Varying a minibinder against integration host factor alpha

The target is the alpha subunit of integration host factor, a bacterial protein that bends DNA.

Target sequence: MTKADIIESVYEKVGFSKKEAAEIVEMVFDTIKETLERGEKIKISGFGNFIVRDKKSRVGRNPQTGEEIEISARRVLTFRPSQVLKNALNGGVSDETEGADDDDDDEEGEGDE

Starting minibinder, 67 residues in three helices: SDMELFMLAAALVVFARRTGNRRAFRLARRLHQRIIRRAEKKDSNEAREIIKLAKENLSIAERKLAQ

This is the structural model for those sequences.
Amino acid sequence: MTKADIIESVYEKVGFSKKEAAEIVEMVFDTIKETLERGEKIKISGFGNFIVRDKKSRVGRNPQTGEEIEISARRVLTFRPSQVLKNALNGGVSDETEGADDDDDDEEGEGDE
Amino acid sequence: SDMELFMLAAALVVFARRTGNRRAFRLARRLHQRIIRRAEKKDSNEAREIIKLAKENLSIAERKLAQ
Repeated sequence: MTKADIIESVYEKVGFSKKEAAEIVEMVFDTIKETLERGEKIKISGFGNFIVRDKKSRVGRNPQTGEEIEISARRVLTFRPSQVLKNALNGGVSDETEGADDDDDDEEGEGDE
Repeated sequence: SDMELFMLAAALVVFARRTGNRRAFRLARRLHQRIIRRAEKKDSNEAREIIKLAKENLSIAERKLAQ
């Protein structure tokens, strides 16, 4: 799901203007980006946490050539639902997907097909 | 989904509280109001929890805008 997809959902489903929807999404993404850059989590009370998992840069070796290579740092965003949310969803991990994939059921709930 | 909309709305409140941005509070108020109206049309435990949480965030935004 892209930023543009989210913006469209806001104005189509909620009735904001396209400009207002873009502003909302930009503000939210800026907050998420800043929080994740600090390595902090985003807690939504009663709902769950967005958690950043940092994969730090590491020095590795190409086993065929012996050359030293740098395995770049990367970030993985994970959502962990609260117990309240789990209870509302009948205590299951998900209605469609297991939390083992990187997306809830966005697949992810609805399956973006 | 209503859940995704609520998550967006809650994150907007976080932004608004961190920045003191009144426009962000106005948008958060409207977004939460719309989420509540959508969830009220449903009869599920999920919808009831969304309504409860959204009303709490709505109250925060309204209080800040009144100042």

The site is largely hydrophobic. It runs from target V10, V14 and F16, across the helix bearing I24, M27, V28 and T31, to strand residues I42, I44, F47 and F50 and a helical patch around V84 and L85. Charged target residues such as E20 and E23 offer polar partners.

All structures and outcomes here are computed rather than measured, so every statement about binding is a prediction. Each candidate is made from, and compared with, the best design so far, called the reference. Replacements are always in the binder.

Q: What happens with R18E in helix 1 and L27M in helix 2?

A: The pair is expected to reduce affinity and is dropped. Binder R18 hydrogen bonds to target T35, while binder L27 rests against target E20 and I24. The candidate cannot be placed reliably on the target, so the cost could come from the charge reversal, the more flexible methionine, or both.

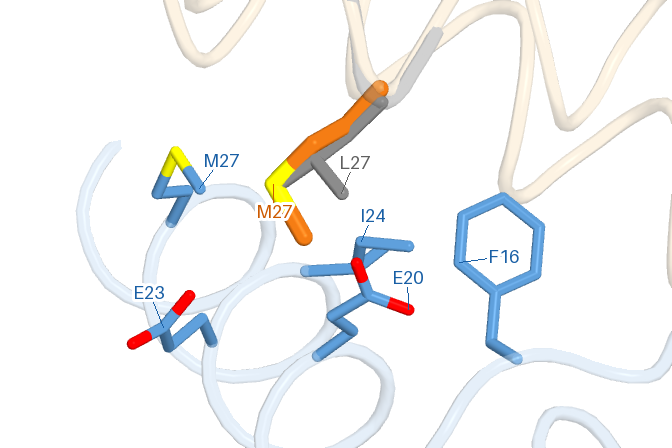
L27M, with the old side chain gray, the new one orange, and target F16, E20, E23, I24 and M27 blue. These views use one predicted model apiece and draw its polar contacts as dashes; the description keeps to bonds found in a majority of the models.

Q: How do M3E and A10L fare together in helix 1?

A: They are computed to be unfavorable. In the reference, M3 meets target F47 and L85, and A10 meets target I44. No dependable binding mode emerges afterward. Charge among hydrophobic neighbors and crowding by leucine are both plausible causes, and neither replacement is kept.

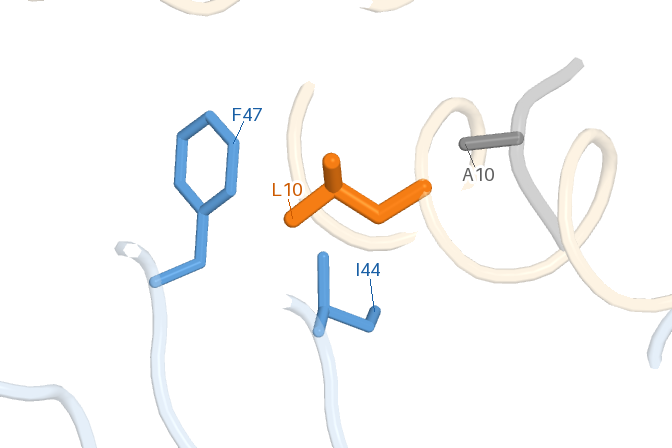
A10L beside target I44 and F47.

Q: What does L12Y do in helix 1?

A: It is expected to reduce affinity, so leucine stays. L12 lies against target I24 and M27, which may accommodate a larger ring with a polar tip poorly. That is an inference, since the candidate's placement is uncertain.

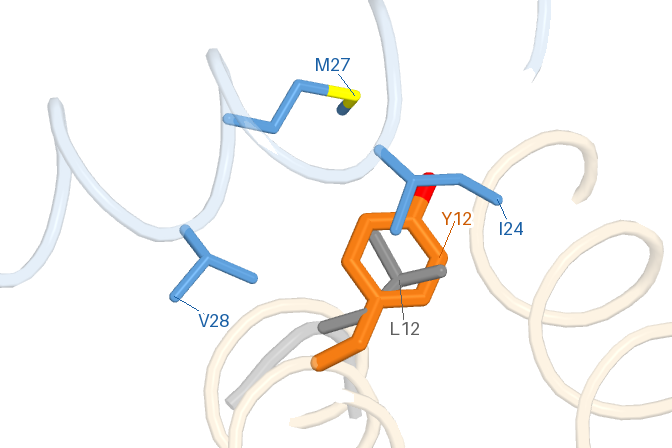
L12Y with target I24, M27 and V28.

Q: What about R38K in helix 2?

A: Predicted affinity is about the same. Arginine hydrogen bonds to the backbone of target K13, whereas the shorter lysine only grazes that residue. The bond appears dispensable, although new contacts from binder M3 to target L89 and binder L5 to target V10 may compensate. R38 stays.

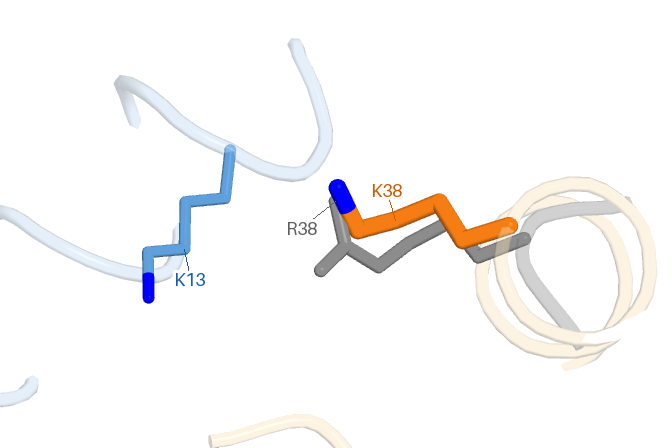
R38K next to target K13.

Q: How does E46D fare in helix 3?

A: It is computed to be neutral, and the reference stands. Glutamate leans on target L89, while aspartate, with the same charge and less reach, just brushes target A88. The original contact seems to contribute little.

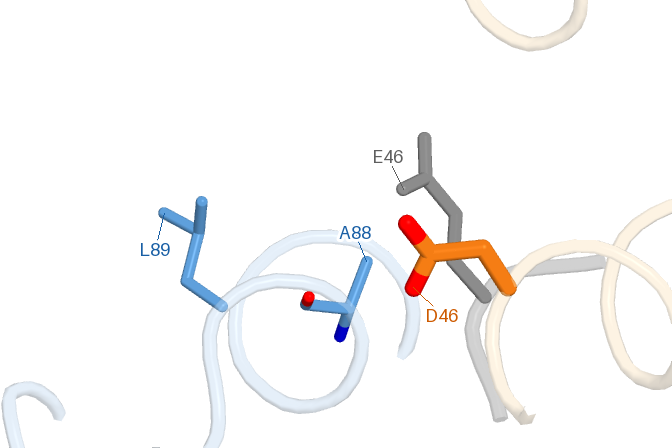
E46D near target A88 and L89.

Q: What comes of pairing F15I in helix 1 with L53Q in helix 3?

A: Affinity is expected to hold steady. Binder position 15 keeps target T31 and trades M27 for V28, while position 53 shifts from target G46 to F47. Binder L12 also loses target M27 as binder L5 gains target V10. The packing seems rearranged without net benefit, and neither replacement carries forward.

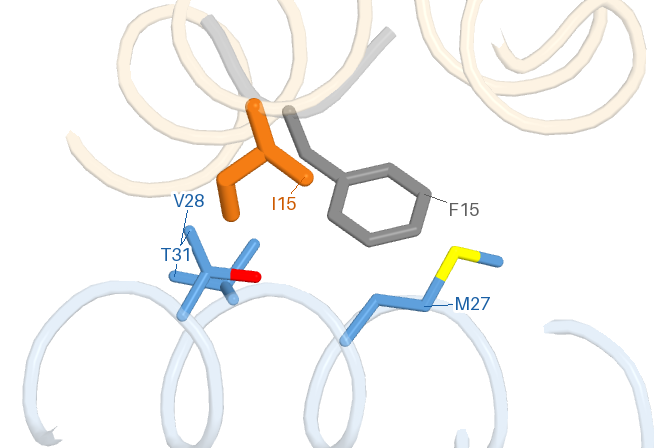
F15I with target M27, V28 and T31.

Q: What is the effect of L5M in helix 1?

A: Modelled affinity hardly moves. Leucine touches target V14, and the longer methionine reaches target S9 and V10 as well. Wider contact alone does not make a better design, and L5 remains.

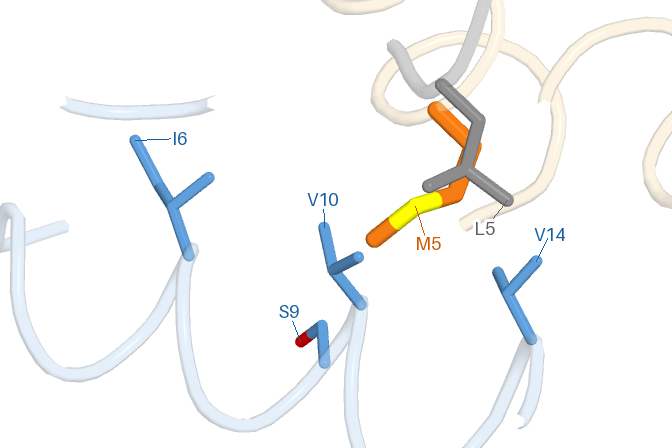
L5M among target I6, S9, V10 and V14.

Q: And E49W in helix 3?

A: It is computed to be neutral and is not adopted. Glutamate contacts target V84, and tryptophan spreads over target V84, L85 and A88. A ring looks well suited to this nonpolar patch, so the contacts do not explain the lack of gain.

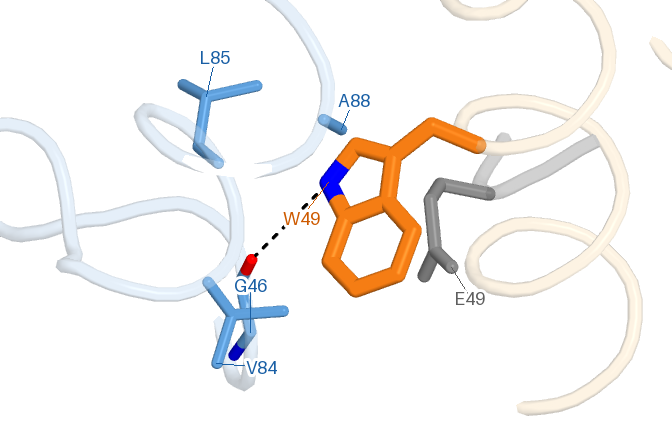
E49W with target G46, V84, L85 and A88.

Q: What does A24L do in helix 2?

A: The replacement is computed to be unfavorable, so alanine stays. Its methyl group sits against target M27, and with leucine there is no trustworthy model of the complex. The likely reading is that the chains approach too closely here for a bulky branched group.

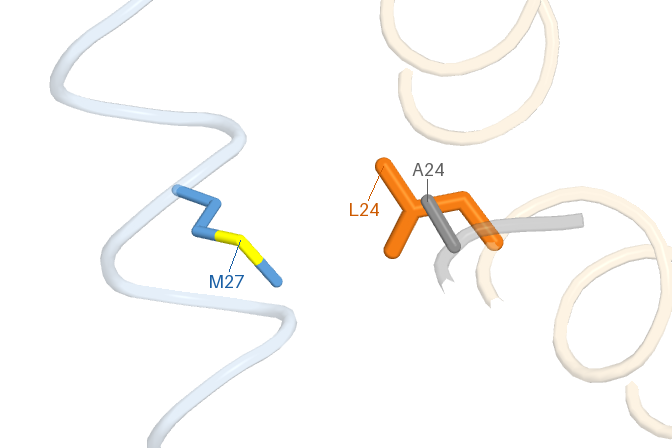
A24L opposite target M27.

Q: How do L31F in helix 2 and E49F in helix 3 fare together?

A: They are expected to enhance affinity, and this candidate becomes the reference. Binder F31 keeps leucine's contacts with target V14 and F16 and adds I24. Binder F49 extends from target V84 to F47, L85 and A88. Meanwhile, binder L8 loses target I24 and V28. Both rings plausibly cover hydrophobic surface more fully, but neither can be credited alone, especially as tryptophan at 49 makes similar contacts without benefit.

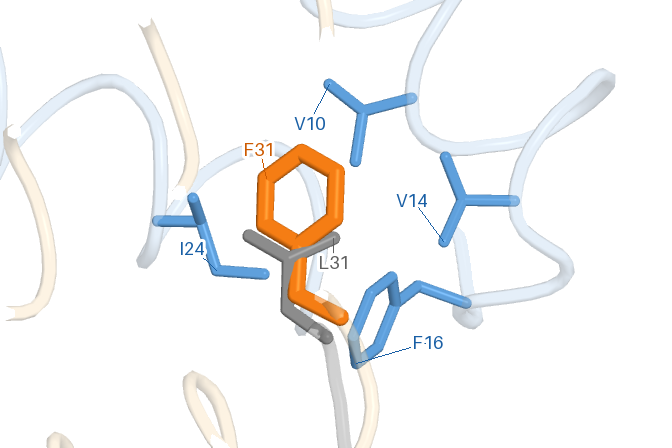
L31F with target V10, V14, F16 and I24.

Q: What happens with A11L in helix 1?

A: It is computed to be favorable and joins the reference. Alanine touches target V28, while leucine spans from that helix residue to target I42 on a strand, probably filling space that alanine leaves empty. Binder V14 also gains target I42, and binder E46 lets go of target L89. Compare A24L: the same replacement has opposite outcomes in different surroundings.

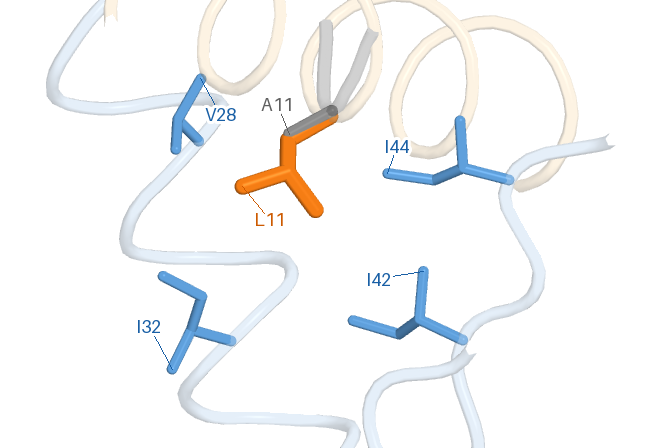
A11L among target V28, I32, I42 and I44.

Q: What about E4M in helix 1?

A: This replacement is expected to enhance affinity and is carried forward. Glutamate has no consistent partner, whereas methionine settles against target M1, suggesting that a flexible nonpolar chain recruits unused surface. Elsewhere, binder F31 gains target V10, and binder R34 loses its hydrogen bond to the backbone of target V14.

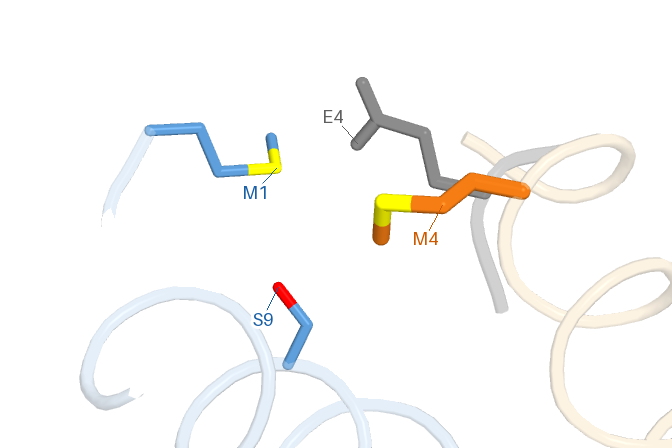
E4M near target M1 and S9.

Q: How does F31W fare in helix 2?

A: It is expected to reduce affinity sharply, and F31 stays. Both rings touch target V10, V14, F16 and I24, so those contacts do not explain the drop. Binder L8 loses target I6, binder L5 gains target K13, and the hydrogen bond from binder R34 moves from the backbone of target G15 to that of V14. The larger ring may be pushing the surrounding interface out of position.

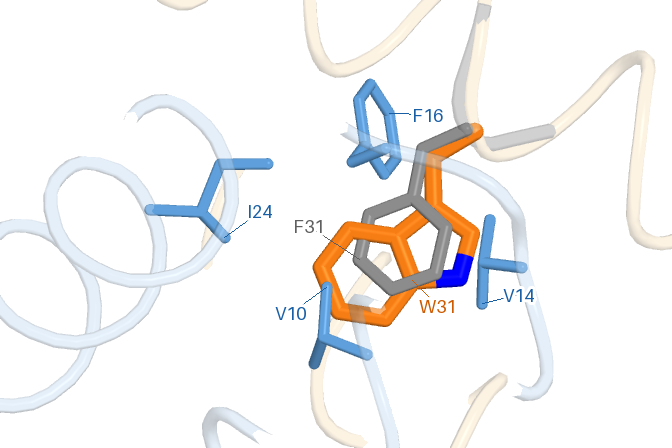
F31W with target V10, V14, F16 and I24.

Q: What comes of combining R30W and F31I in helix 2?

A: The combination is computed to be unfavorable and is set aside. Tryptophan at 30 keeps arginine's contact with target F16 but forfeits its salt bridge to target E20. Isoleucine at 31 retains target V14 and F16 while losing V10 and I24. Either the missing charge pair or the reduced packing could be responsible.

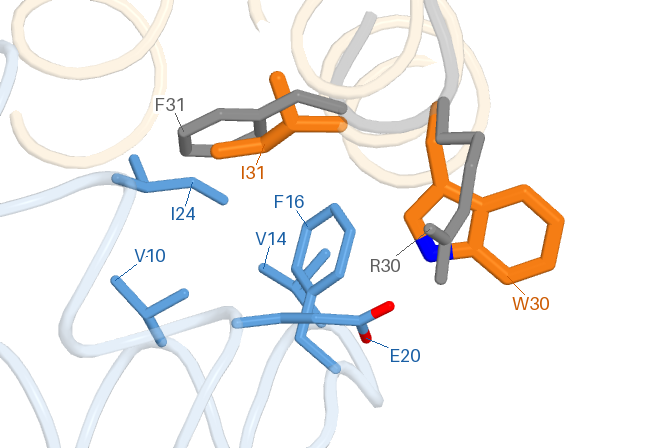
R30W and F31I with target V10, V14, F16, E20 and I24.

Q: What does F15H do in helix 1?

A: Predicted affinity is essentially unchanged, so F15 remains. Histidine preserves the ring's contact with target M27 and adds hydrogen bonds to that residue's backbone and to target T31. Binder N45 gains target G91, while binder F6 loses target I44. The new bonds may only repay the cost of taking polar groups out of water.

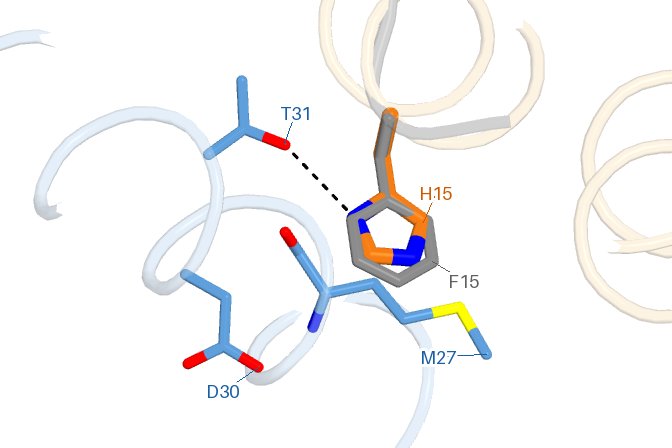
F15H beside target M27, D30 and T31.

Q: What is the effect of M7A in helix 1?

A: It is computed to be neutral. Methionine lies against target F47 and F50, and alanine reaches only F47. The long side chain apparently matters less than its aromatic surroundings suggest, though the reference keeps it.

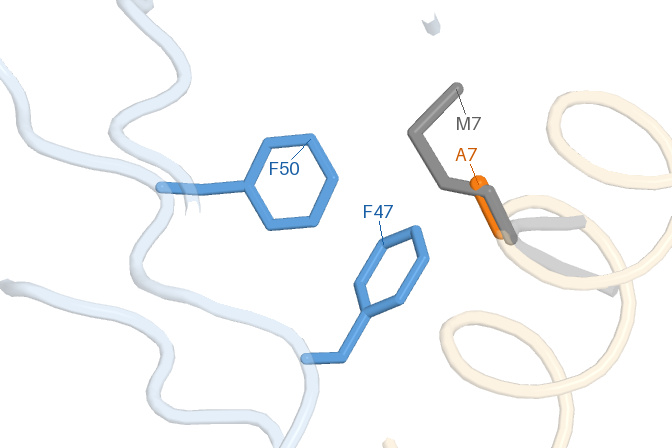
M7A with target F47 and F50.

Q: And D43L, in a binder loop?

A: Affinity is expected to stay level, and D43 is retained. Neither side chain makes lasting contact with the target, which probably explains why removing the charge matters so little.

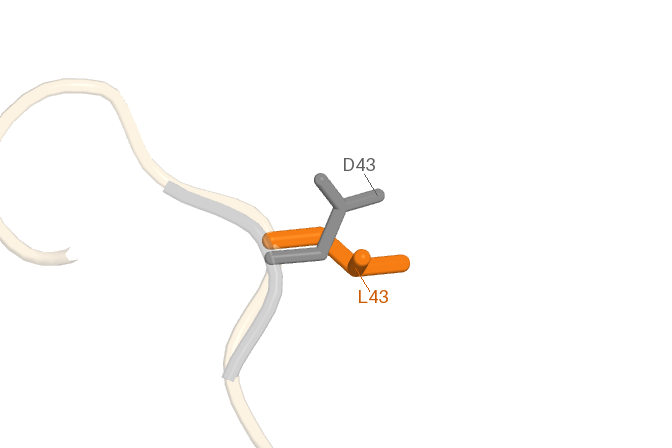
D43L, with no target residue close enough to be drawn.

Q: How does L5Y fare in helix 1?

A: It makes no clear difference to computed affinity and is not kept. Tyrosine adds target S9 and K13 to leucine's contact with target V14. As with methionine, this position seems to tolerate extra reach without rewarding it.

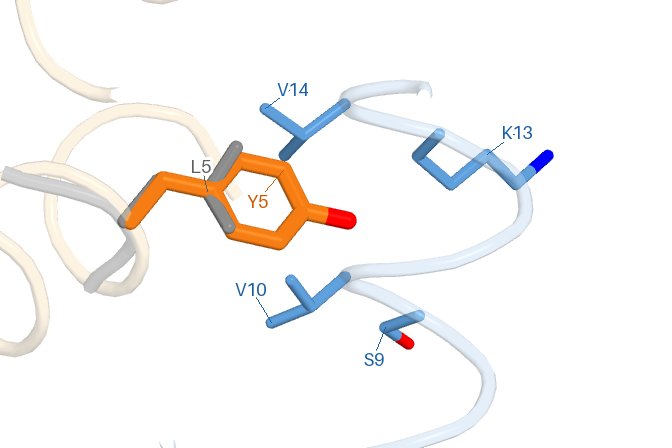
L5Y among target S9, V10, K13 and V14.

Q: What happens with F15L in helix 1?

A: It is expected to reduce affinity, so the reference stands. Leucine keeps target M27 and adds T31, but its neighbors shift: binder F6 loses target I44, binder L12 loses target M27, and binder L11 trades target I42 for I32. A flat ring may support this packing better. Still, isoleucine is tolerated alongside L53Q in an earlier reference, so a ring is not clearly required.

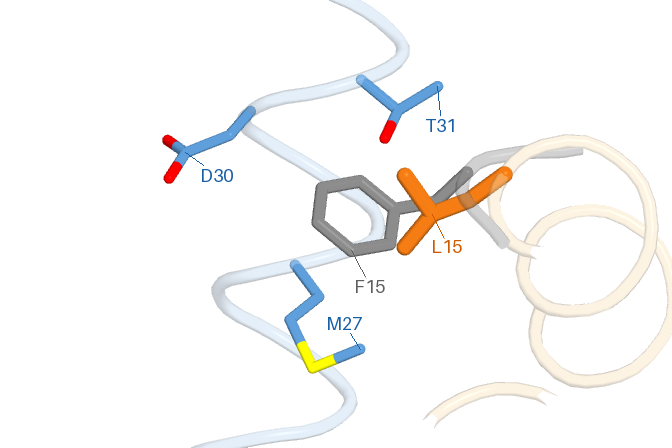
F15L beside target M27, D30 and T31.

The best design of the series carries E4M, A11L, L31F and E49F. It is computed to be far more favorable than the start, and its interface is predicted with confidence.

Final sequence: SDMMLFMLAALLVVFARRTGNRRAFRLARRFHQRIIRRAEKKDSNEARFIIKLAKENLSIAERKLAQ

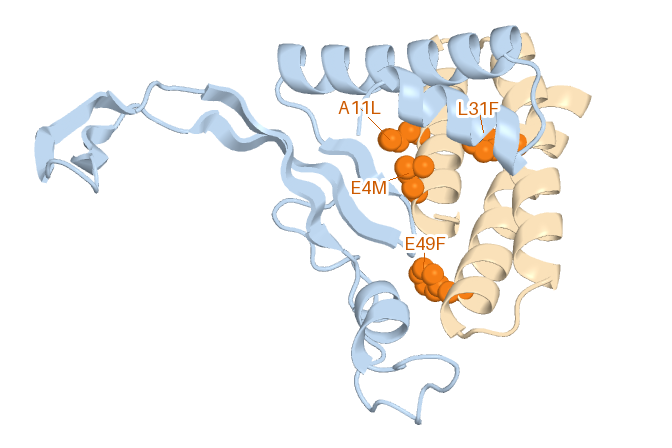
The final complex, with the target pale blue, the binder pale orange, and the side chains that differ from the start as orange spheres.

So what does this target want? The predictions favor broad hydrophobic coverage with side chains sized to each spot. On binder helix 1, that means methionine at 4 for target M1, leucine at 11 among target V28, I42, I44 and F50, leucine at 12 against target I24 and M27, and phenylalanine or histidine at 15. Phenylalanines at 31 and 49 are favored as a pair, the first against target V10, V14, F16 and I24, the second against target V84, L85 and A88. Binder position 24 does better small.

Around this core, the best model keeps binder R18 paired with target T35 and E40, and binder R30 with target E20, along with nonpolar binder M3, A10 and L27, although each is tested only in a double replacement. Binder positions 5, 7, 38, 43 and 46 tolerate the changes tried. The predictions argue against tyrosine at 12, leucine at 15 or 24, and above all tryptophan at 31.